Biochemist: What surface does this minibinder cover on its target, a DJ-1/PfpI domain-containing protein from the Terrabacteria group?

The target sequence is: MALEVFKMNVAVYLYDGYYETEICIPTLFFSEENLFTIASDQEVVKCVDGRRLLIDKQVKEVKAEEIDVLIIPGGSPIPKEDIFQLIRDCEVKGAIIGGICGGVDYLAYAGILENRRFTSYYKPDVTYDFLPKSGIMTGSMYESDHKVVSAKPAAYLEFALELYRLSGKLDPKTVPSYLSWFKSPNAFEYK

The starting binder, 91 residues long, is: MKTYEELREILFEELDRIEEIIKEEGGPMKNVGLRQVERLRKKVEKIDTKKDGQRAIVSMFLAFSALLPFYEALEDVLDEVLEQLVELDAQ

The predicted pose of the binder on its target:
Amino acid sequence: MALEVFKMNVAVYLYDGYYETEICIPTLFFSEENLFTIASDQEVVKCVDGRRLLIDKQVKEVKAEEIDVLIIPGGSPIPKEDIFQLIRDCEVKGAIIGGICGGVDYLAYAGILENRRFTSYYKPDVTYDFLPKSGIMTGSMYESDHKVVSAKPAAYLEFALELYRLSGKLDPKTVPSYLSWFKSPNAFEYK
Amino acid sequence: MKTYEELREILFEELDRIEEIIKEEGGPMKNVGLRQVERLRKKVEKIDTKKDGQRAIVSMFLAFSALLPFYEALEDVLDEVLEQLVELDAQ
Repeated sequence: MALEVFKMNVAVYLYDGYYETEICIPTLFFSEENLFTIASDQEVVKCVDGRRLLIDKQVKEVKAEEIDVLIIPGGSPIPKEDIFQLIRDCEVKGAIIGGICGGVDYLAYAGILENRRFTSYYKPDVTYDFLPKSGIMTGSMYESDHKVVSAKPAAYLEFALELYRLSGKLDPKTVPSYLSWFKSPNAFEYK
Repeated sequence: MKTYEELREILFEELDRIEEIIKEEGGPMKNVGLRQVERLRKKVEKIDTKKDGQRAIVSMFLAFSALLPFYEALEDVLDEVLEQLVELDAQ
């Protein structure tokens, strides 16, 4: 009976123009959990490649207490206060929060990158109004700081692995197998 | 100081350059790139406040930075796009 209780609630925020390639691995990793999609006032979201995704729930229909992992893909951010507030509430509750590519911009707009290490596309030595004044923007491929994970697009596998590690589900002994499976350098030969 | 009409004109010109690069070079990301150009023209057209401009510039920068590995010629245009954000922040 106790072993049946430990499914995590994993929310994926989708918005028009999102990049599926950046979140396809963490959604696969969490597929045995209560994985669901959320959006801001949309029942259908259009992926950057033109596919249409039917959304499970609206942001206004979920509470941070119901979310263990919140994942935000890249794209061209569409600022919406409802998701910014949910991100803040999730951070206060100690949820795992991940933003990749333009997903990092959502975390910045929400204000949760203050006093936190993070990475982005932006130049670390330049000041931008929307980015945190007291955050530490690095040039790393990904950062993980106090349960908030940020990543550049090319670190999509590392992003997924870090979210999975923070969730307690990753066996460290399997990491070489994941790296080999998804990023094998010899899988494709040029002649 | 730049008016919002002047900002929109600059950003339209940068989108035209981006579109030409994508059309000229082609490749498997061509249609993704051209759809992003179309979407961002509509966003640029609606710039009427400082916040509108900041958000449109950020959206342009991110949309086409993701395509940079496929279209290296975009690098100079994206540097100019970011300069517009720095200038707008200062206004």

Structural biologist: Mostly loops. Binder helix 3 lies across the target's Ser76 to Pro79 stretch, Tyr19, Tyr121 and Tyr122. Helix 2 reaches target Val48, and helix 4 meets target Lys123, Tyr128 and Asp129. All these structures, and every change in binding, come from computation rather than measurement.

Biochemist: True or false: the variant with Arg55Tyr and Ser59Asn binds less tightly than the starting design.

Structural biologist: False; it is predicted to bind more tightly and becomes the current lead. Both mutations are in helix 3. Arg55 rests on target Pro79, while tyrosine reaches target Tyr109 too, plausibly because a ring suits those cyclic side chains. Asn59 keeps serine's hydrogen bonds to target Ser76 and Pro77 and adds packing against Ser76. This comparison alone cannot divide the credit.

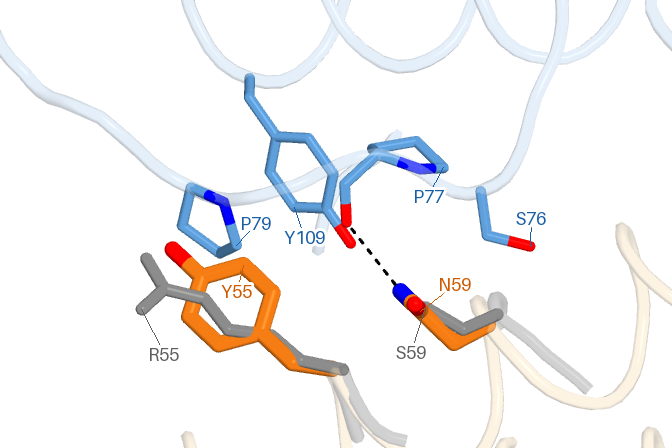
Arg55Tyr and Ser59Asn, with old side chains gray, new ones orange, and target Ser76, Pro77, Pro79 and Tyr109 blue. These views use one predicted model apiece and draw its polar contacts as dashes; a bond that most other predictions lack is treated as absent in the text.

Biochemist: Is Leu67Ile a gain or a loss for binding?

Structural biologist: Seemingly neither; the prediction is a wash, so the lead stays. Leu67, in helix 3, has no consistent target partner, and isoleucine only grazes target Tyr19.

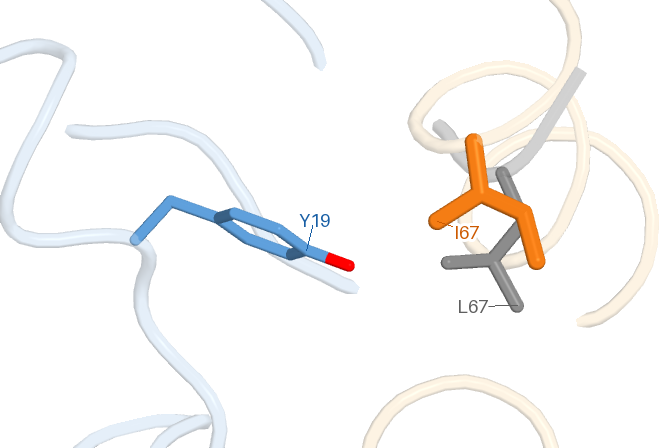
Leu67Ile beside target Tyr19.

Biochemist: Does the binder do better with Lys50Leu and Leu85Trp?

Structural biologist: No, predicted binding is far worse. Lys50 in helix 3 just brushes target Asp129, while Leu85 in helix 4 sits against target Tyr128. The variant cannot be placed reliably on the target, so its new contacts are unknown. Tryptophan may be too bulky there, but either mutation could be responsible.

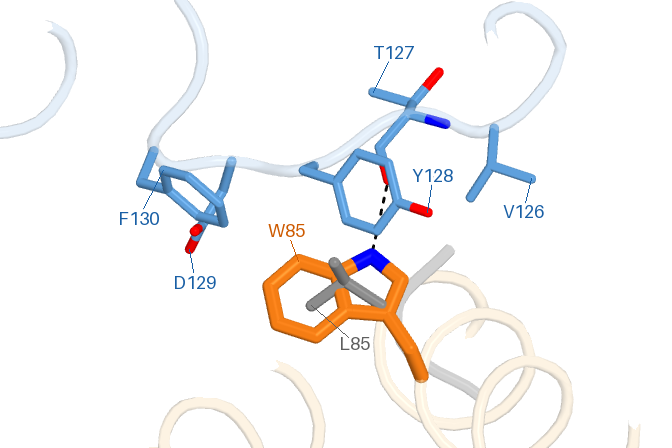
Leu85Trp near target Tyr128, Asp129 and Phe130.

Biochemist: True or false: Leu62Asn weakens binding relative to the current lead.

Structural biologist: False; computed binding is roughly equal, and leucine stays. In helix 3, Leu62 lies against target Pro77, Asp105 and Tyr121. Asparagine keeps the Pro77 contact and hydrogen-bonds to target Asp105 and Tyr122. Those bonds may only repay the lost packing and the cost of stripping water from an amide.

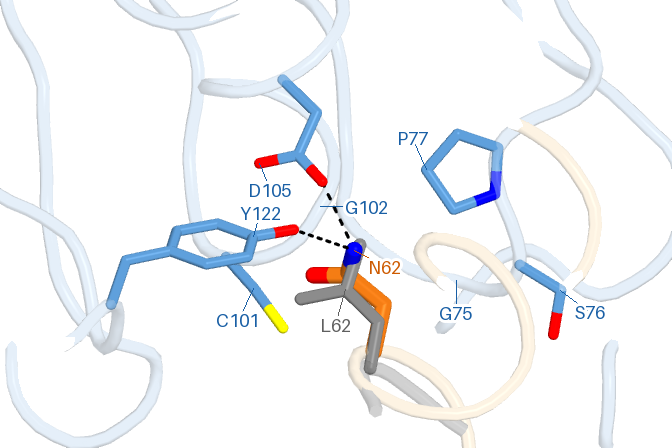
Leu62Asn among target Pro77, Asp105 and Tyr122.

Biochemist: Would you call Val32Ile with Asp89Ala a gain or a loss?

Structural biologist: A large predicted loss. Val32 in helix 2 skims target Val48. Asp89 in helix 4 presses against target Asp129 and hydrogen-bonds to its backbone, despite their like charges. Alanine's side chain cannot make that bond, which may matter, but there is no trustworthy model of this complex, and neither mutation is isolated.

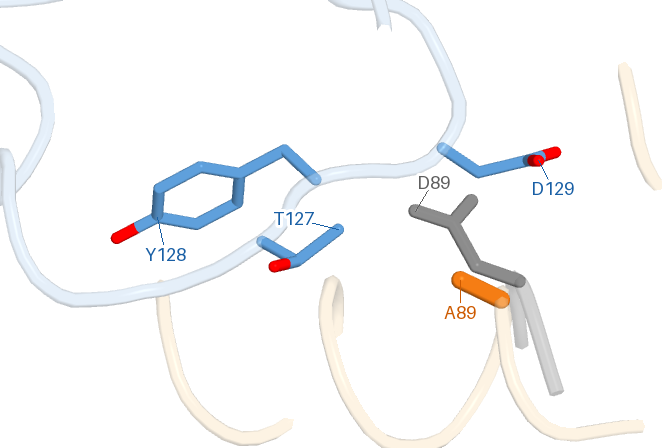
Asp89Ala near target Thr127, Tyr128 and Asp129.

Biochemist: Does Leu85Glu improve binding?

Structural biologist: No, it is predicted to be worse. Leucine's contact with target Tyr128 gives way to glutamate lying against target Phe130. Binder Gln54 also trades its hydrogen bond to target Asp129 for contact with Phe130. A charge probably fits poorly among these rings, and new backbone hydrogen bonds from helix 3 apparently do not compensate.

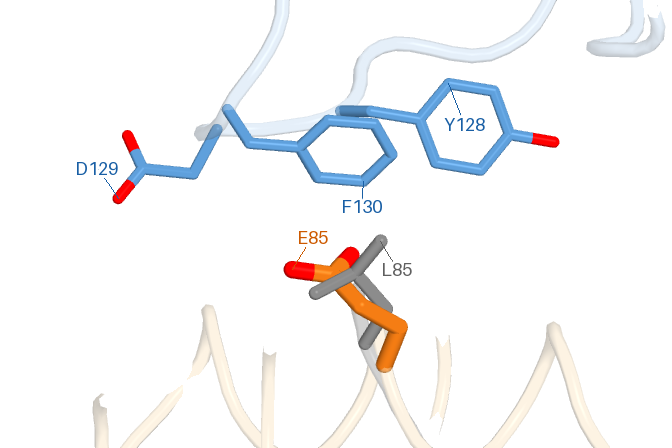
Leu85Glu beside target Tyr128, Asp129 and Phe130.

Biochemist: True or false: Tyr55Phe with Leu82Val binds less tightly than the current lead.

Structural biologist: True, far less tightly in the prediction. Tyr55 lies against target Pro79 and Tyr109, and Leu82, in helix 4, against target Tyr122 and Tyr128. Phenylalanine removes a hydroxyl, and valine shortens a side chain that spans two rings. With no dependable bound arrangement for the variant, I cannot say which matters more.

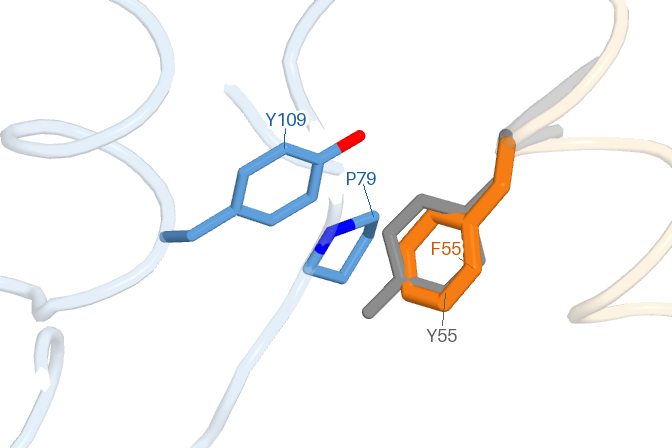
Tyr55Phe beside target Pro79 and Tyr109.

Biochemist: In your view, is Leu67Phe a gain or a loss?

Structural biologist: Neither, as modelled, so it is not kept. Like leucine, the ring finds no stable contact with the target. Binder Gln54 loses its hydrogen bond to target Asp129 at no evident cost.

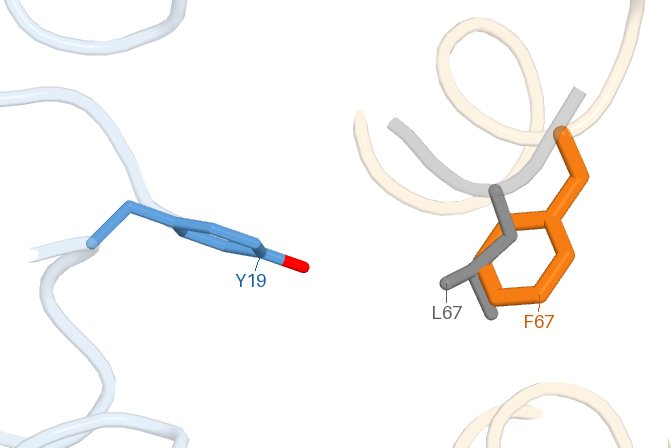
Leu67Phe near target Tyr19.

Biochemist: Does the binder hold the target better with Leu62Ser?

Structural biologist: Yes, far better by prediction, and this becomes the current lead. Serine keeps leucine's contact with target Pro77, gives up Tyr121, and hydrogen-bonds to target Asp105 and Tyr122. Asparagine makes the same bonds without benefit, so I infer that serine's smaller size lets the binder settle closer. Consistent with that, helix 2 gains contacts: Val32 meets target Val48, while Arg35 and Gln36 bond to the target backbone at Asp49 and Gly17, respectively. Binder Arg39 and Gln54 lose hydrogen bonds along the way.

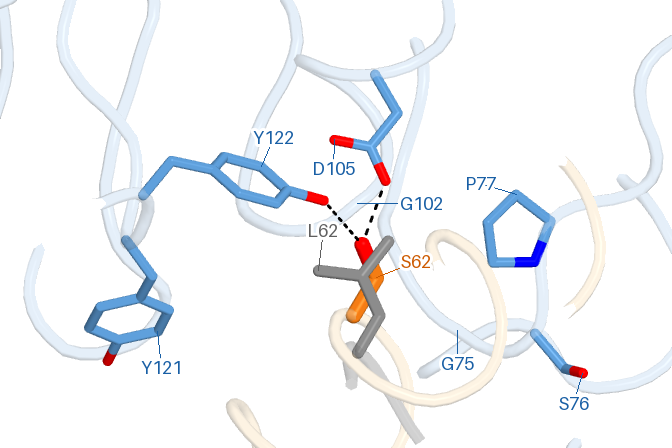
Leu62Ser among target Pro77, Asp105, Tyr121 and Tyr122.

Biochemist: True or false: adding Val32Phe and Val58Tyr loosens binding.

Structural biologist: True; modelled binding is much weaker. Phe32 keeps target Val48 and adds target Tyr19. In helix 3, Val58 fits against target Asp105, Tyr109 and Phe130, whereas tyrosine retains only the aromatic partners. Binder Arg35 and Gln36 lose their bonds to the target backbone. The larger rings may prop the interface open, though either could be the cause.

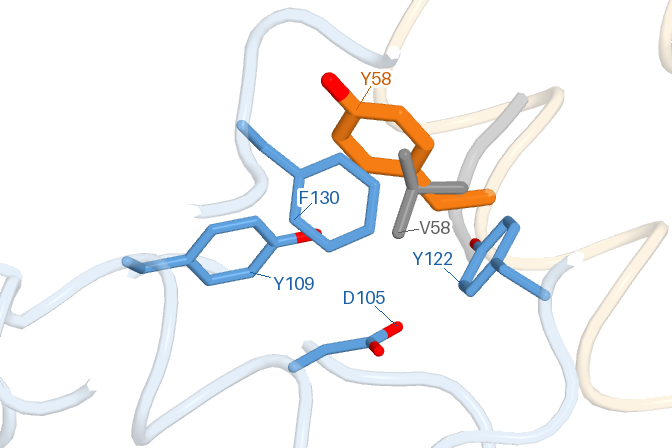
Val58Tyr among target Asp105, Tyr109, Tyr122 and Phe130.

Biochemist: Is Asp89His a gain or a loss?

Structural biologist: Seemingly a large loss, going by the prediction. Histidine keeps the packing and backbone hydrogen bond at target Asp129, removes the like-charge pairing, and adds contact with target Tyr128. Binder Val86 loses its own contact with that ring, but the contacts do not readily explain so large a drop.

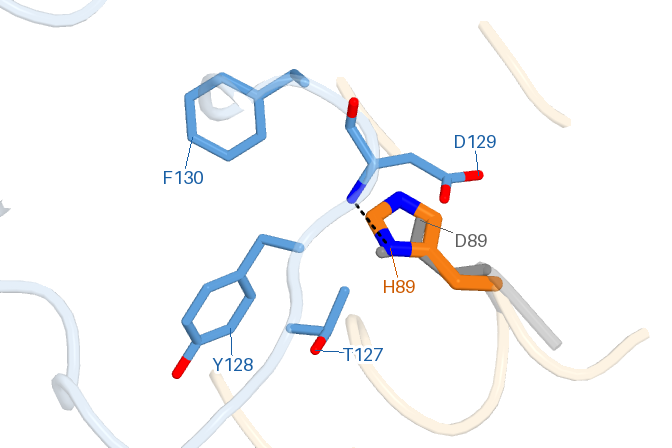
Asp89His beside target Tyr128 and Asp129.

Biochemist: Does Asn59Ser, restoring the starting residue, give better binding?

Structural biologist: Yes, it is expected to bind better, and it becomes the current lead. Asn59 packs against target Ser76 and Pro77 and hydrogen-bonds to both; serine keeps only the bond to Pro77's backbone. Binder Gln36 and Lys43 now bond to target Ser76, although Ser62 loses its bond to target Tyr122. Perhaps the smaller residue gives helix 2 better access to the loop.

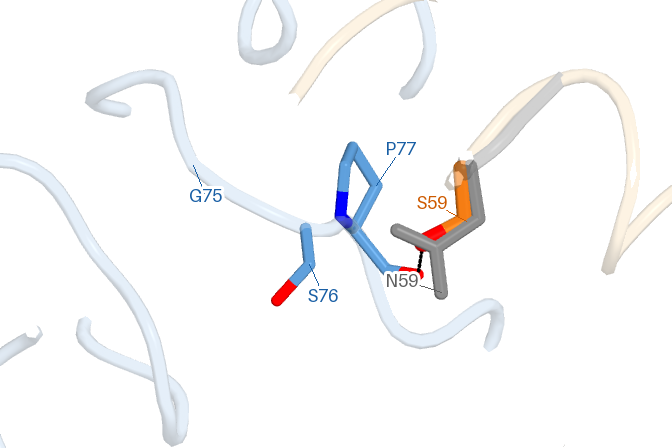
Asn59Ser beside target Gly75, Ser76 and Pro77.

Biochemist: True or false: the variant with Tyr55Val and Ser59Trp binds less tightly than that lead.

Structural biologist: True, and the computed drop is large. Val55 still touches target Pro79 but no longer reaches Tyr109. Trp59 exchanges the backbone bond at target Pro77 for a bond to Ser76 and packing against Ser76 and Ile78, while binder Lys43 loses its bonds to that loop. Lost ring contact and crowding could both contribute.

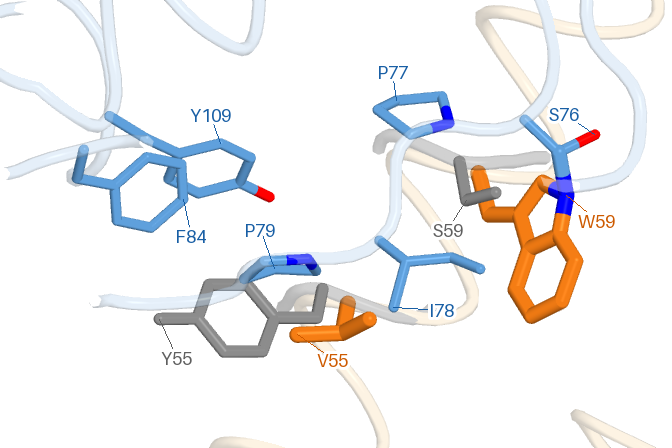
Tyr55Val and Ser59Trp with target Ser76, Pro77, Ile78, Pro79 and Tyr109.

Biochemist: Do Gln54Asn and Leu67Trp together amount to a gain or a loss?

Structural biologist: A predicted wash, so neither is carried forward. Gln54 in helix 3 only skirts target Tyr109 and Asp129, whereas asparagine packs against Tyr109 and hydrogen-bonds to it. Leu67, which in this lead rests on target Tyr19, becomes a tryptophan that hydrogen-bonds to it. These bonds may simply replace ones to water.

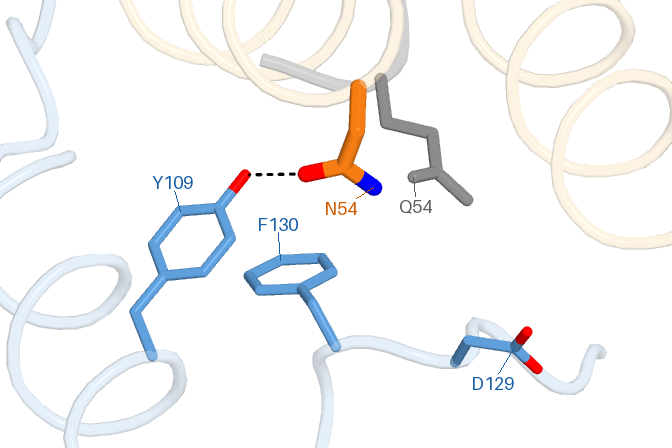
Gln54Asn near target Tyr109, Asp129 and Phe130.

Biochemist: Is binding better with Val86Glu?

Structural biologist: No, it is computed to be about the same, and the lead stands. Val86 in helix 4 leans on target Tyr128, which glutamate hardly reaches, so the charge may remain in water. Binder Ser62 also swaps its bond to target Asp105 for one to the backbone of target Gly75.

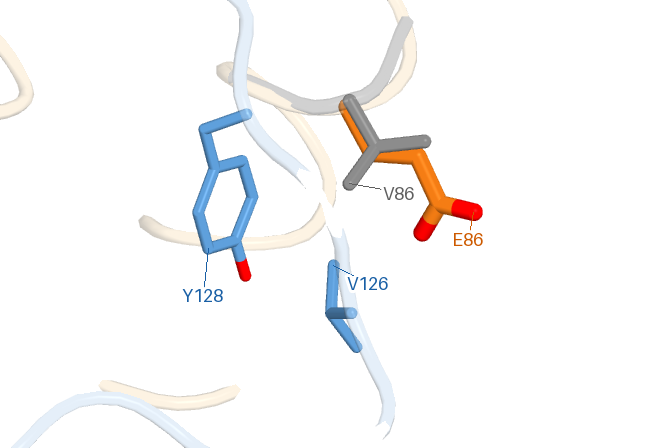
Val86Glu near target Val126 and Tyr128.

Biochemist: Which design comes out best overall?

Structural biologist: The one carrying Arg55Tyr and Leu62Ser, with position 59 back at serine. It is predicted to bind far better than the start, with a confidently modelled interface.

Its sequence is: MKTYEELREILFEELDRIEEIIKEEGGPMKNVGLRQVERLRKKVEKIDTKKDGQYAIVSMFSAFSALLPFYEALEDVLDEVLEQLVELDAQ

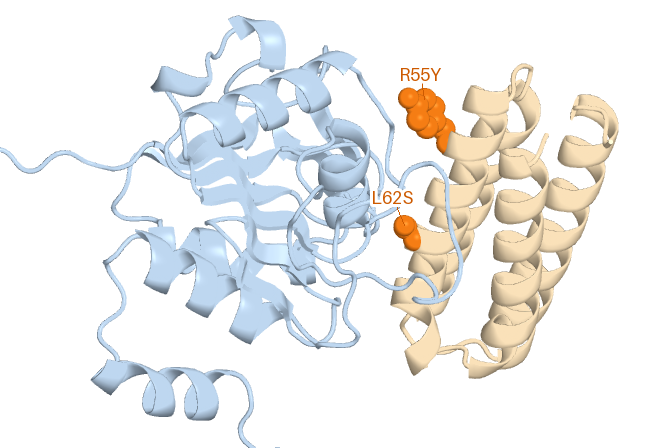
The final complex, with the target pale blue, the binder pale orange, and the Arg55Tyr and Leu62Ser side chains as orange spheres.

Biochemist: So what does this target want from a binder?

Structural biologist: The predictions favor small polar side chains facing the target loop around Ser76 and Pro77. Serine at binder position 62 has the strongest support, and serine beats asparagine at both 62 and 59. That appears to let binder Arg35, Gln36 and Lys43 hydrogen-bond to the target backbone.

Around those serines, they favor tyrosine at binder position 55 against target Pro79 and Tyr109, valines at binder 32 and 58, and leucine at 82, although those preferences rest on paired mutations. Single mutations support binder Leu85 against target Tyr128 and binder Asp89 beside target Asp129, despite the like charges. Binder Phe61, on target Tyr121 and Tyr122, and Asp79, salt-bridged to target Lys123, also form part of the interface but are never varied.

Binder positions 54, 67 and 86 tolerate the substitutions tried. The predictions argue against glutamate at 85, histidine at 89 and, less certainly, bulky rings at 32, 58, 59 or 85.